Researcher: The target is desulfoferrodoxin from a Candidatus Lokiarchaeota archaeon, and the binder is a 68-residue minibinder.

Target sequence: MINMIKDILHEKAEETQEKHVPHIAIDGTKVTVSCGKDIMHPSTKDHFIGWMKLYTVDNNGRTLEVGSSEPTASLAQPVACFTLTSVDNIKKLMAVIYCNIHGIWENELEL

Starting binder: GSYSKYEPFPLEEYEDKDVLVILMEKRDGDEYTAWVFYIDKETQRLLSSELIDEEEYKSLREYYKSLN

Co-folded model of the target and the binder:
Amino acid sequence: MINMIKDILHEKAEETQEKHVPHIAIDGTKVTVSCGKDIMHPSTKDHFIGWMKLYTVDNNGRTLEVGSSEPTASLAQPVACFTLTSVDNIKKLMAVIYCNIHGIWENELEL
Amino acid sequence: GSYSKYEPFPLEEYEDKDVLVILMEKRDGDEYTAWVFYIDKETQRLLSSELIDEEEYKSLREYYKSLN
């Protein structure tokens, strides 16, 4: 049974929660998504980043999922690495993360 | 080539679970992106996610709101 509906989108960082905004770094075809940029989000049993996803947006505006990471609370920091087969025809990268307390956060990197 | 239309319903494999459904949309000029995420409320693990269009987003939003 589905018991809860939530359609909240965090399109900009709240001042006290900047560590929830995923950071995207790229070197060639290697992409690193970390939550967050300067301050790592906690990874504890009660407060953690449950999953992280990377998407590409091509020059025609089509969004495709590259992959995802599910860091285990208390065992893994919220950092994920993805190696793309190519960066050709990719307009931007998009990362989406889920915090079990603070919901979904999104960021983009123009290429 | 062939392709399948994506089908967000039904959720038979989730019938005995408490599921958090999160709908998300983003507009950037003429670009529209939307998602549905299904999360096991107990474990907080992602059960599935799908990229959806605006028509599907609105339909799912109304459907799931009607269940609350």
């Amino acid at each position: 049974m589905i018991n809860m509906i939530k359609d909240i989108l965090h399109e900009k960082a709240e001042e006290t929660q900047e560590k929830h905004v995923p950071h995207i770094a790229i070197d060639g075809t290697k992409v690193t998504v970390s939550c967050g940029k300067d301050i790592m989000h906690p990874s504890t049993k009660d407060h953690f980043i449950g999953w992280m996803k990377l998407y590409t947006v091509d020059n025609n505006g089509r969004t495709l999922e590259v992959g995802s990471s599910e860091p285990t609370a208390s065992l893994a920091q919220p950092v994920a690495c993805f190696t793309l087969t190519s960066v050709d025809n990719i307009k931007k990268l998009m990362a989406v993360i889920y915090c079990n307390i603070h919901g979904i956060w999104e960021n983009e990197l123009e290429l | 080539g062939s392709y399948s239309k994506y089908e967000p319903f039904p959720l038979e494999e989730y019938e005995d679970k408490d599921v958090l459904v999160i709908l998300m949309e983003k507009r950037d000029g003429d670009e529209y992106t939307a998602w549905v995420f299904y999360i096991d409320k107990e474990t907080q693990r992602l059960l599935s996610s799908e990229l959806i269009d605006e028509e599907e987003y609105k339909s799912l939003r109304e459907y799931y709101k009607s269940l609350n």

What is the site like?

Modeller: It is mostly strands, where the target's aromatic W51, Y55 and Y98 and aliphatic M94, V96 and I104 lie among charged residues such as K53, E70 and E106. All structures and outcomes here are computed predictions, not measurements.

Researcher: What is the expected outcome of mutating the binder from F to E at position 37 and N to A at position 68?

Modeller: Probably greatly diminished binding. F37, in the binder's third strand, rests against target W51, K53 and I104, while the terminal N68 only grazes the target. The variant has no reliable pose. Burying a charge at 37 is a plausible cause, though neither mutation is isolated. The starting design remains our template, the best so far.

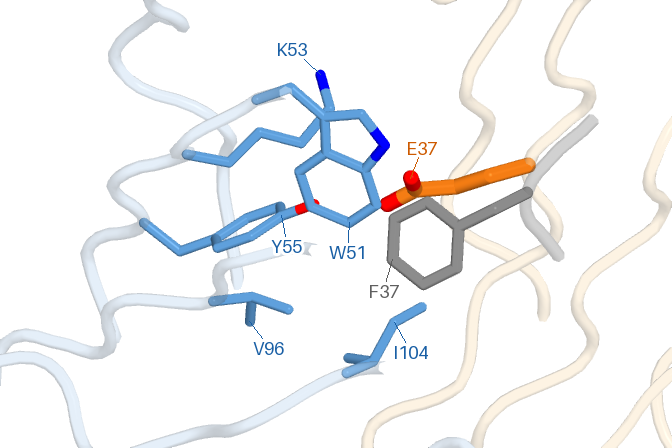
F to E at position 37, with the old side chain gray, the new one orange, and target W51, K53, Y55, V96 and I104 blue. Only one of the repeated predictions is pictured each time, with dashes for its possible hydrogen bonds; the description keeps to bonds found in a majority of the models.

Researcher: Does R to E at position 45, with L to F at position 51, reduce affinity?

Modeller: Yes, predicted affinity falls sharply. The binder's loop residue R45 forms a salt bridge with target E70, and its L51 lies against target Y55 and T63. Charge repulsion or crowding could be responsible, but there is no dependable pose to examine.

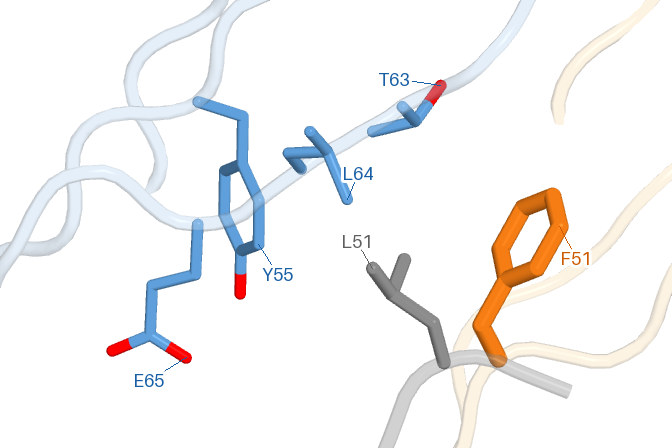
L to F at position 51, beside target Y55, T63, L64 and E65.

Researcher: Should P to Q at position 8 keep, gain or lose binding?

Modeller: It is likely to gain binding, and becomes the template. P8, in the first strand, has no stable contact, whereas glutamine brushes target M4 and K6. The pose shifts: binder Y6, E7 and M24 meet target I8, I5 and E106 respectively, while hydrogen bonds to target M1 and N3 disappear. Removing proline may let the strand settle differently.

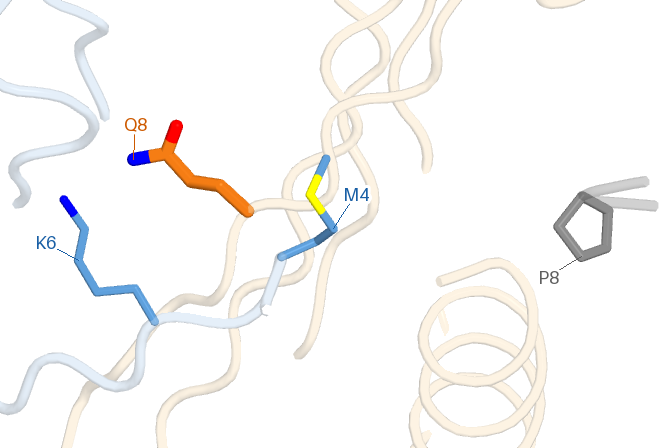
P to Q at position 8, with the old binder overlaid on the new pose, near target M4 and K6.

Researcher: With Y to L at position 3, does the binder become less sticky?

Modeller: No, it is predicted to be about equally sticky, so the template stays. A glancing contact with target L9 gives way to one with E11, suggesting that the ring contributes little.

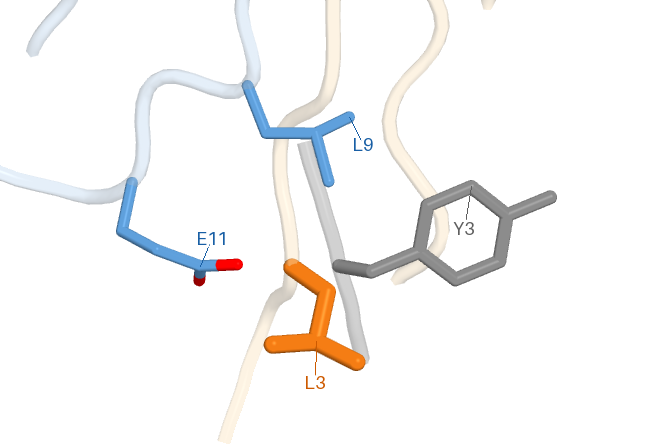
Y to L at position 3, near target L9 and E11.

Researcher: What is expected from K to V at position 5?

Modeller: Probably unchanged binding, so K5 stays. Lysine only skims target I8 and valine finds no lasting partner, so there seems little to lose.

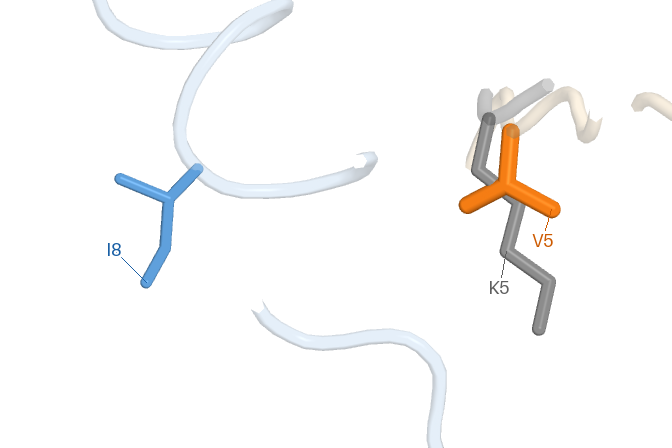
K to V at position 5, near target I8.

Researcher: Does L to Y at position 46, with N to E at position 68, reduce affinity?

Modeller: Yes, modelled affinity drops steeply. L46 sits against target W51, and tyrosine also reaches target K53 and E70, with hydrogen bonds. However, the pose shifts, position 68 leaves target M1, and packing against target I5, I8 and M94 is lost. The larger ring may displace the binder, though the glutamate could also matter.

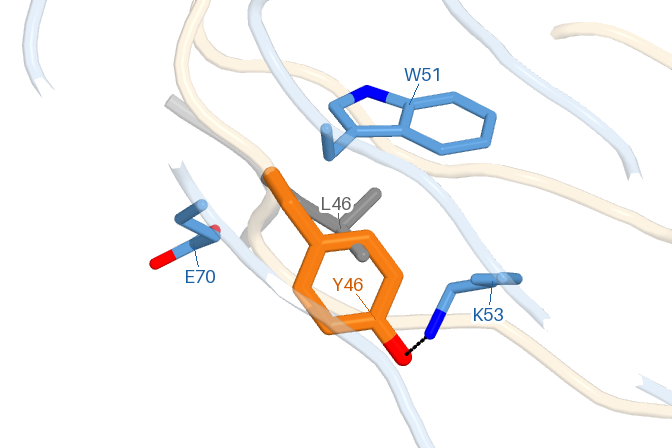
L to Y at position 46, beside target W51, K53 and E70.

Researcher: Should S to R at position 2, with Q to H at position 44, keep, gain or lose binding?

Modeller: A gain is predicted, and both enter the template. Histidine retains glutamine's packing with target F48 and N100 and its hydrogen bond to Y98, and now also lies against Y98. R2 just reaches target E108, where serine had no partner. A polar ring plausibly suits that aromatic patch, but either mutation could contribute.

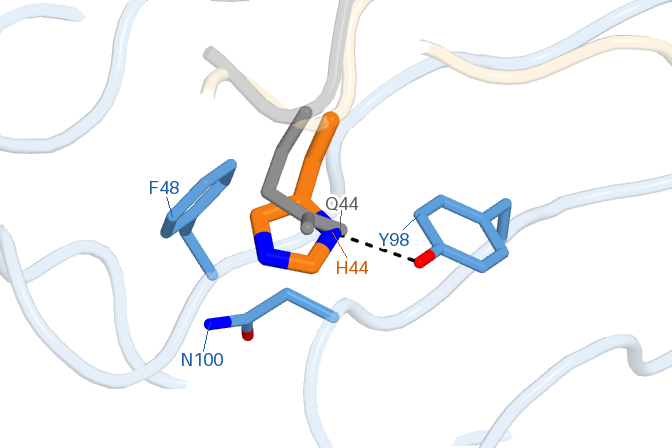
Q to H at position 44, beside target F48, Y98 and N100.

Researcher: With P to G at position 10 and F to L at position 37, is the binder less sticky?

Modeller: Yes, it is predicted to be far less sticky. Leucine keeps contact with target W51 but loses I104, and binder I22 leaves target Y98. Glycine only grazes target I5 and may loosen the first strand.

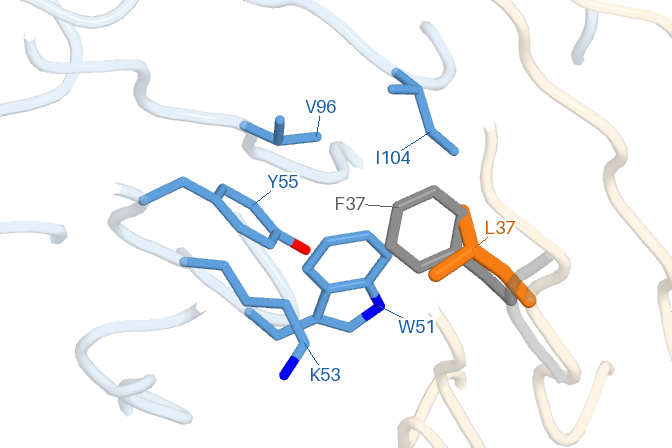
F to L at position 37, among target W51, K53 and I104.

Researcher: What is the expected outcome of R to E at position 2?

Modeller: Probably unchanged binding, and R2 stays. Reversing the charge removes only a faint contact with target E108. This hints that H44 matters more in the earlier pair, without proving it.

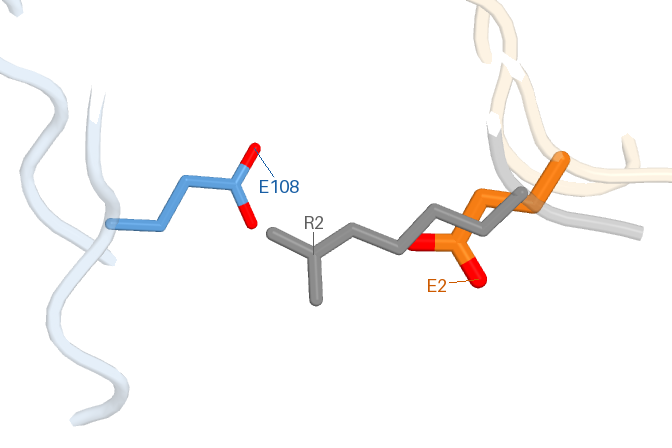
R to E at position 2, near target E108.

Researcher: Does F to L at position 37 alone reduce affinity?

Modeller: Yes, computed affinity decreases. Leucine again touches target W51 but not I104, so a smaller hydrophobic side chain apparently cannot replace the ring. The loss is milder than with G10 alongside, suggesting that glycine adds a cost in that pair.

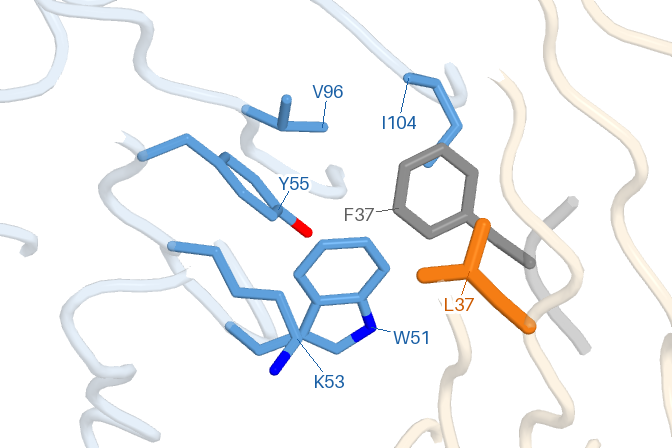
F to L at position 37, among target W51, K53, Y55, V96 and I104.

Researcher: Should Y to V at position 6 keep, gain or lose binding?

Modeller: It is expected to keep it, leaving the template unchanged. Tyrosine covers target G103 and I104, while valine scarcely reaches I104, and binder S4 loses its hydrogen bond to target E106. Those contacts may be dispensable, or offset by a new hydrogen bond from binder T33 to target T63.

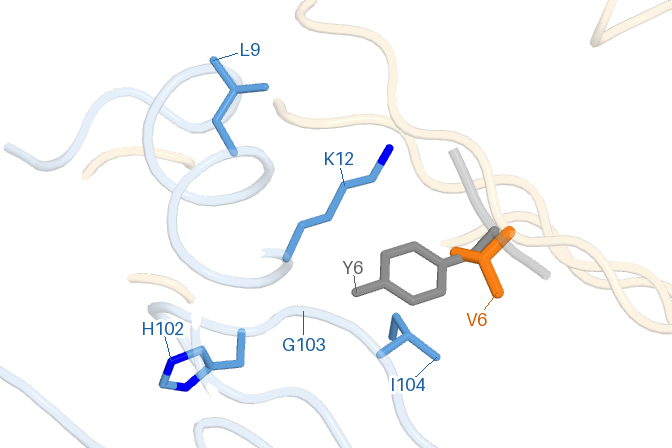
Y to V at position 6, near target G103 and I104.

Researcher: With N to H at position 68, does the binder become less sticky?

Modeller: No, it is modelled as about equally sticky, and N68 stays. Neither side chain holds a steady contact from this end of the chain.

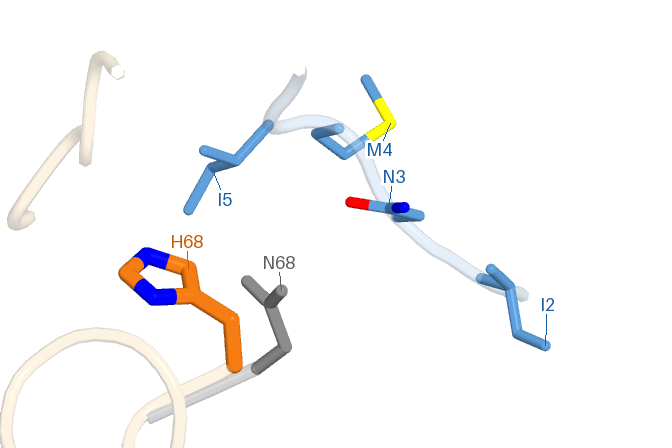
N to H at position 68, with target I2, N3, M4 and I5.

Researcher: What is expected from P to L at position 10 with I to T at position 39?

Modeller: Probably improved binding, and this variant becomes the template. I39 lies against target W51 and Y98. Threonine keeps the Y98 contact and hydrogen-bonds to W51, fitting its mix of methyl and hydroxyl groups. L10 brushes target M1, where proline had no stable contact, and restores a backbone NH to the strand. The credit cannot be divided.

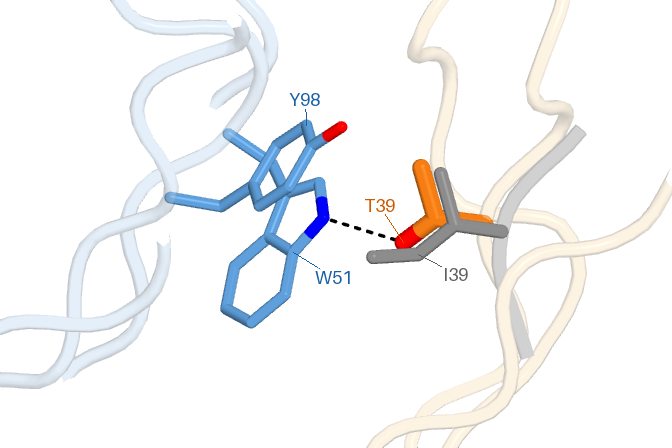
I to T at position 39, beside target W51 and Y98.

Researcher: Does L to V at position 11, with K to R at position 41, reduce affinity?

Modeller: No, predicted affinity holds steady, and neither is kept. Both are conservative mutations at positions with no lasting target contact before or after.

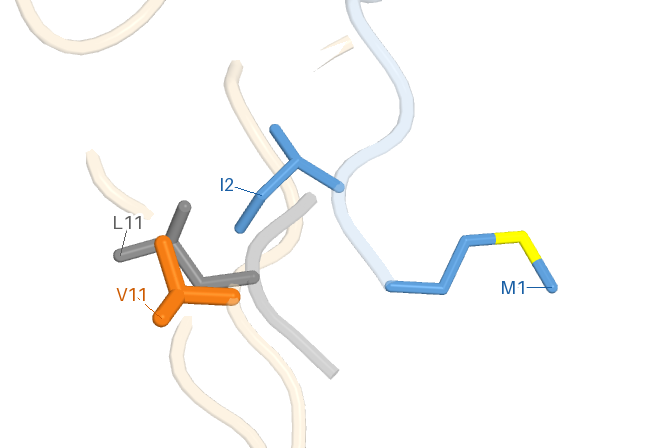
L to V at position 11, with target M1 and I2.

Researcher: Should L to P at position 10, with H to N at position 44, keep, gain or lose binding?

Modeller: It is likely to lose binding. Asparagine retains histidine's contacts with target F48, Y98 and N100, including the hydrogen bond, and proline gives up only a light touch on target M1. The contacts explain little; the missing ring or proline's constrained backbone might matter.

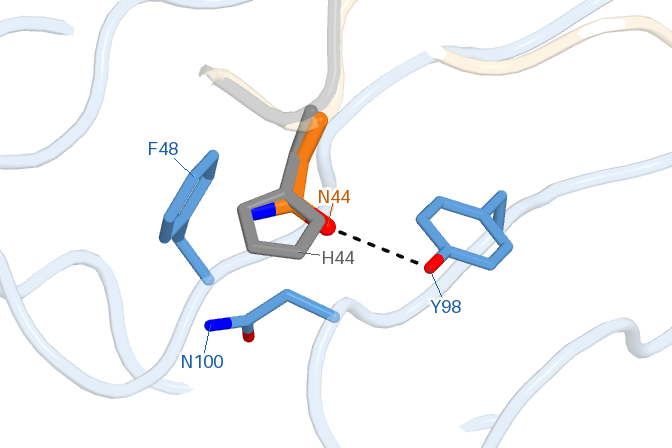
H to N at position 44, beside target F48, Y98 and N100.

Researcher: With S to K at position 4 and L to P at position 10, is the binder less sticky?

Modeller: Yes, less sticky by prediction. Serine's contact with target L9 and hydrogen bond to E106 give way to packing and a salt bridge with E106. Position 10 trades target M1 for M4. Both variants that restore P10 fare worse, which casts suspicion on proline without isolating it.

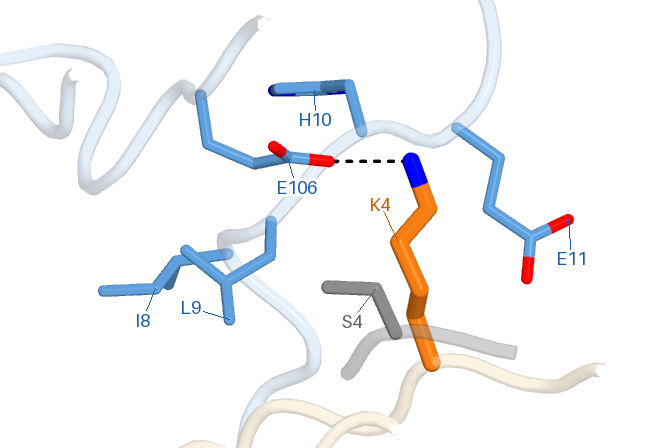
S to K at position 4, near target L9 and E106.

Researcher: What is the expected outcome of F to D at position 37?

Modeller: Probably severely diminished binding. Aspartate still touches target W51 and replaces packing against K53 with a salt bridge, but binder W35 loses its hydrogen bond and packing with target Y55. The ion pair presumably cannot repay the lost ring and the cost of burying a charge.

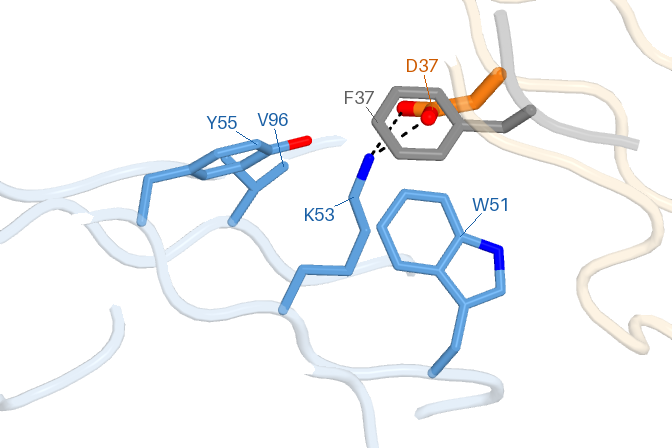
F to D at position 37, among target W51, K53, Y55 and V96.

Researcher: Does F to A at position 37, with R to K at position 61, reduce affinity?

Modeller: Yes, affinity is predicted to decrease. Alanine keeps target W51 but loses K53, and binder W35 loses its hydrogen bond to target Y55 and its contact with M94. Position 61, in the helix, has no steady partner either way, so the missing ring is the likelier cause.

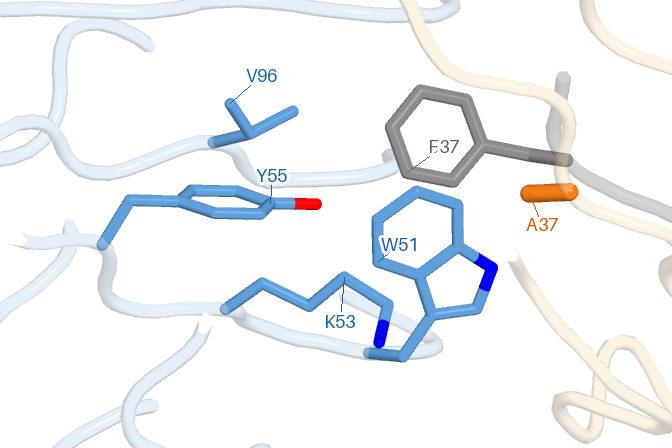
F to A at position 37, among target W51, K53, Y55 and V96.

Researcher: Should E to D at position 7 keep, gain or lose binding?

Modeller: It is expected to lose binding. Glutamate lightly touches target M4 and I5, which the shorter aspartate does not, and binder T33 loses its hydrogen bond to target T63. Such small changes do not clearly explain the result.

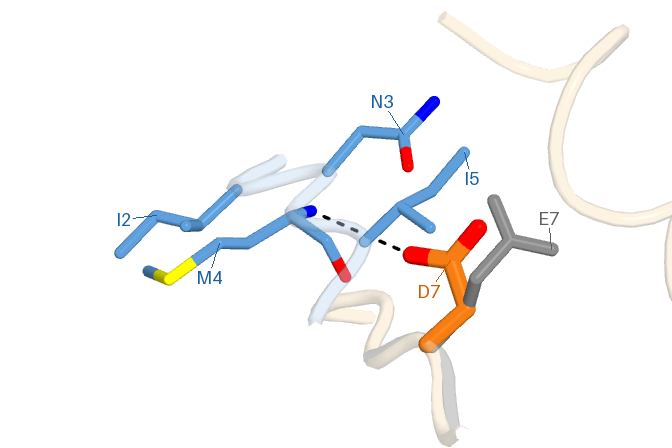
E to D at position 7, near target M4 and I5.

Researcher: Which design is best overall?

Modeller: The template carrying S to R at position 2, P to Q at position 8, P to L at position 10, I to T at position 39 and Q to H at position 44. It is predicted to bind far better than the start, with a confidently modelled interface.

Final sequence: GRYSKYEQFLLEEYEDKDVLVILMEKRDGDEYTAWVFYTDKETHRLLSSELIDEEEYKSLREYYKSLN

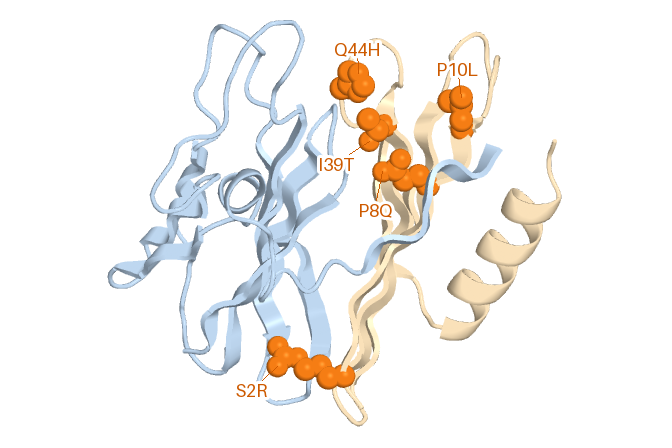
The final complex, with the target pale blue, the binder pale orange and side chains that differ from the start as orange spheres.

Researcher: What does this target want from a binder?

Modeller: The predictions favor a sheet with a hydrophobic center and polar edges. The clearest preference is phenylalanine at binder position 37, against target W51 and K53. Nearby, binder W35 meets target Y55 and M94, while binder I22 and M24 cover target Y98, I104 and V96, though these positions are untested.

Side chains that both pack and hydrogen-bond appear to suit the target's aromatics: threonine at 39 and histidine at 44, each supported only by paired mutations. Paired variants also favor retaining binder S4, R45, L46 and L51. Charges are complementary, with binder R45 facing target E70, binder K26 facing target E106 and E108, and binder D28 and E31 facing target K92 and K91.

Binder positions 2, 3, 5, 6, 11 and 41 tolerate the mutations tried, as does 68 with histidine. The predictions argue against proline at 8 and possibly 10, against shortening E7, and above all against a smaller or acidic side chain at 37, even one that gains a salt bridge.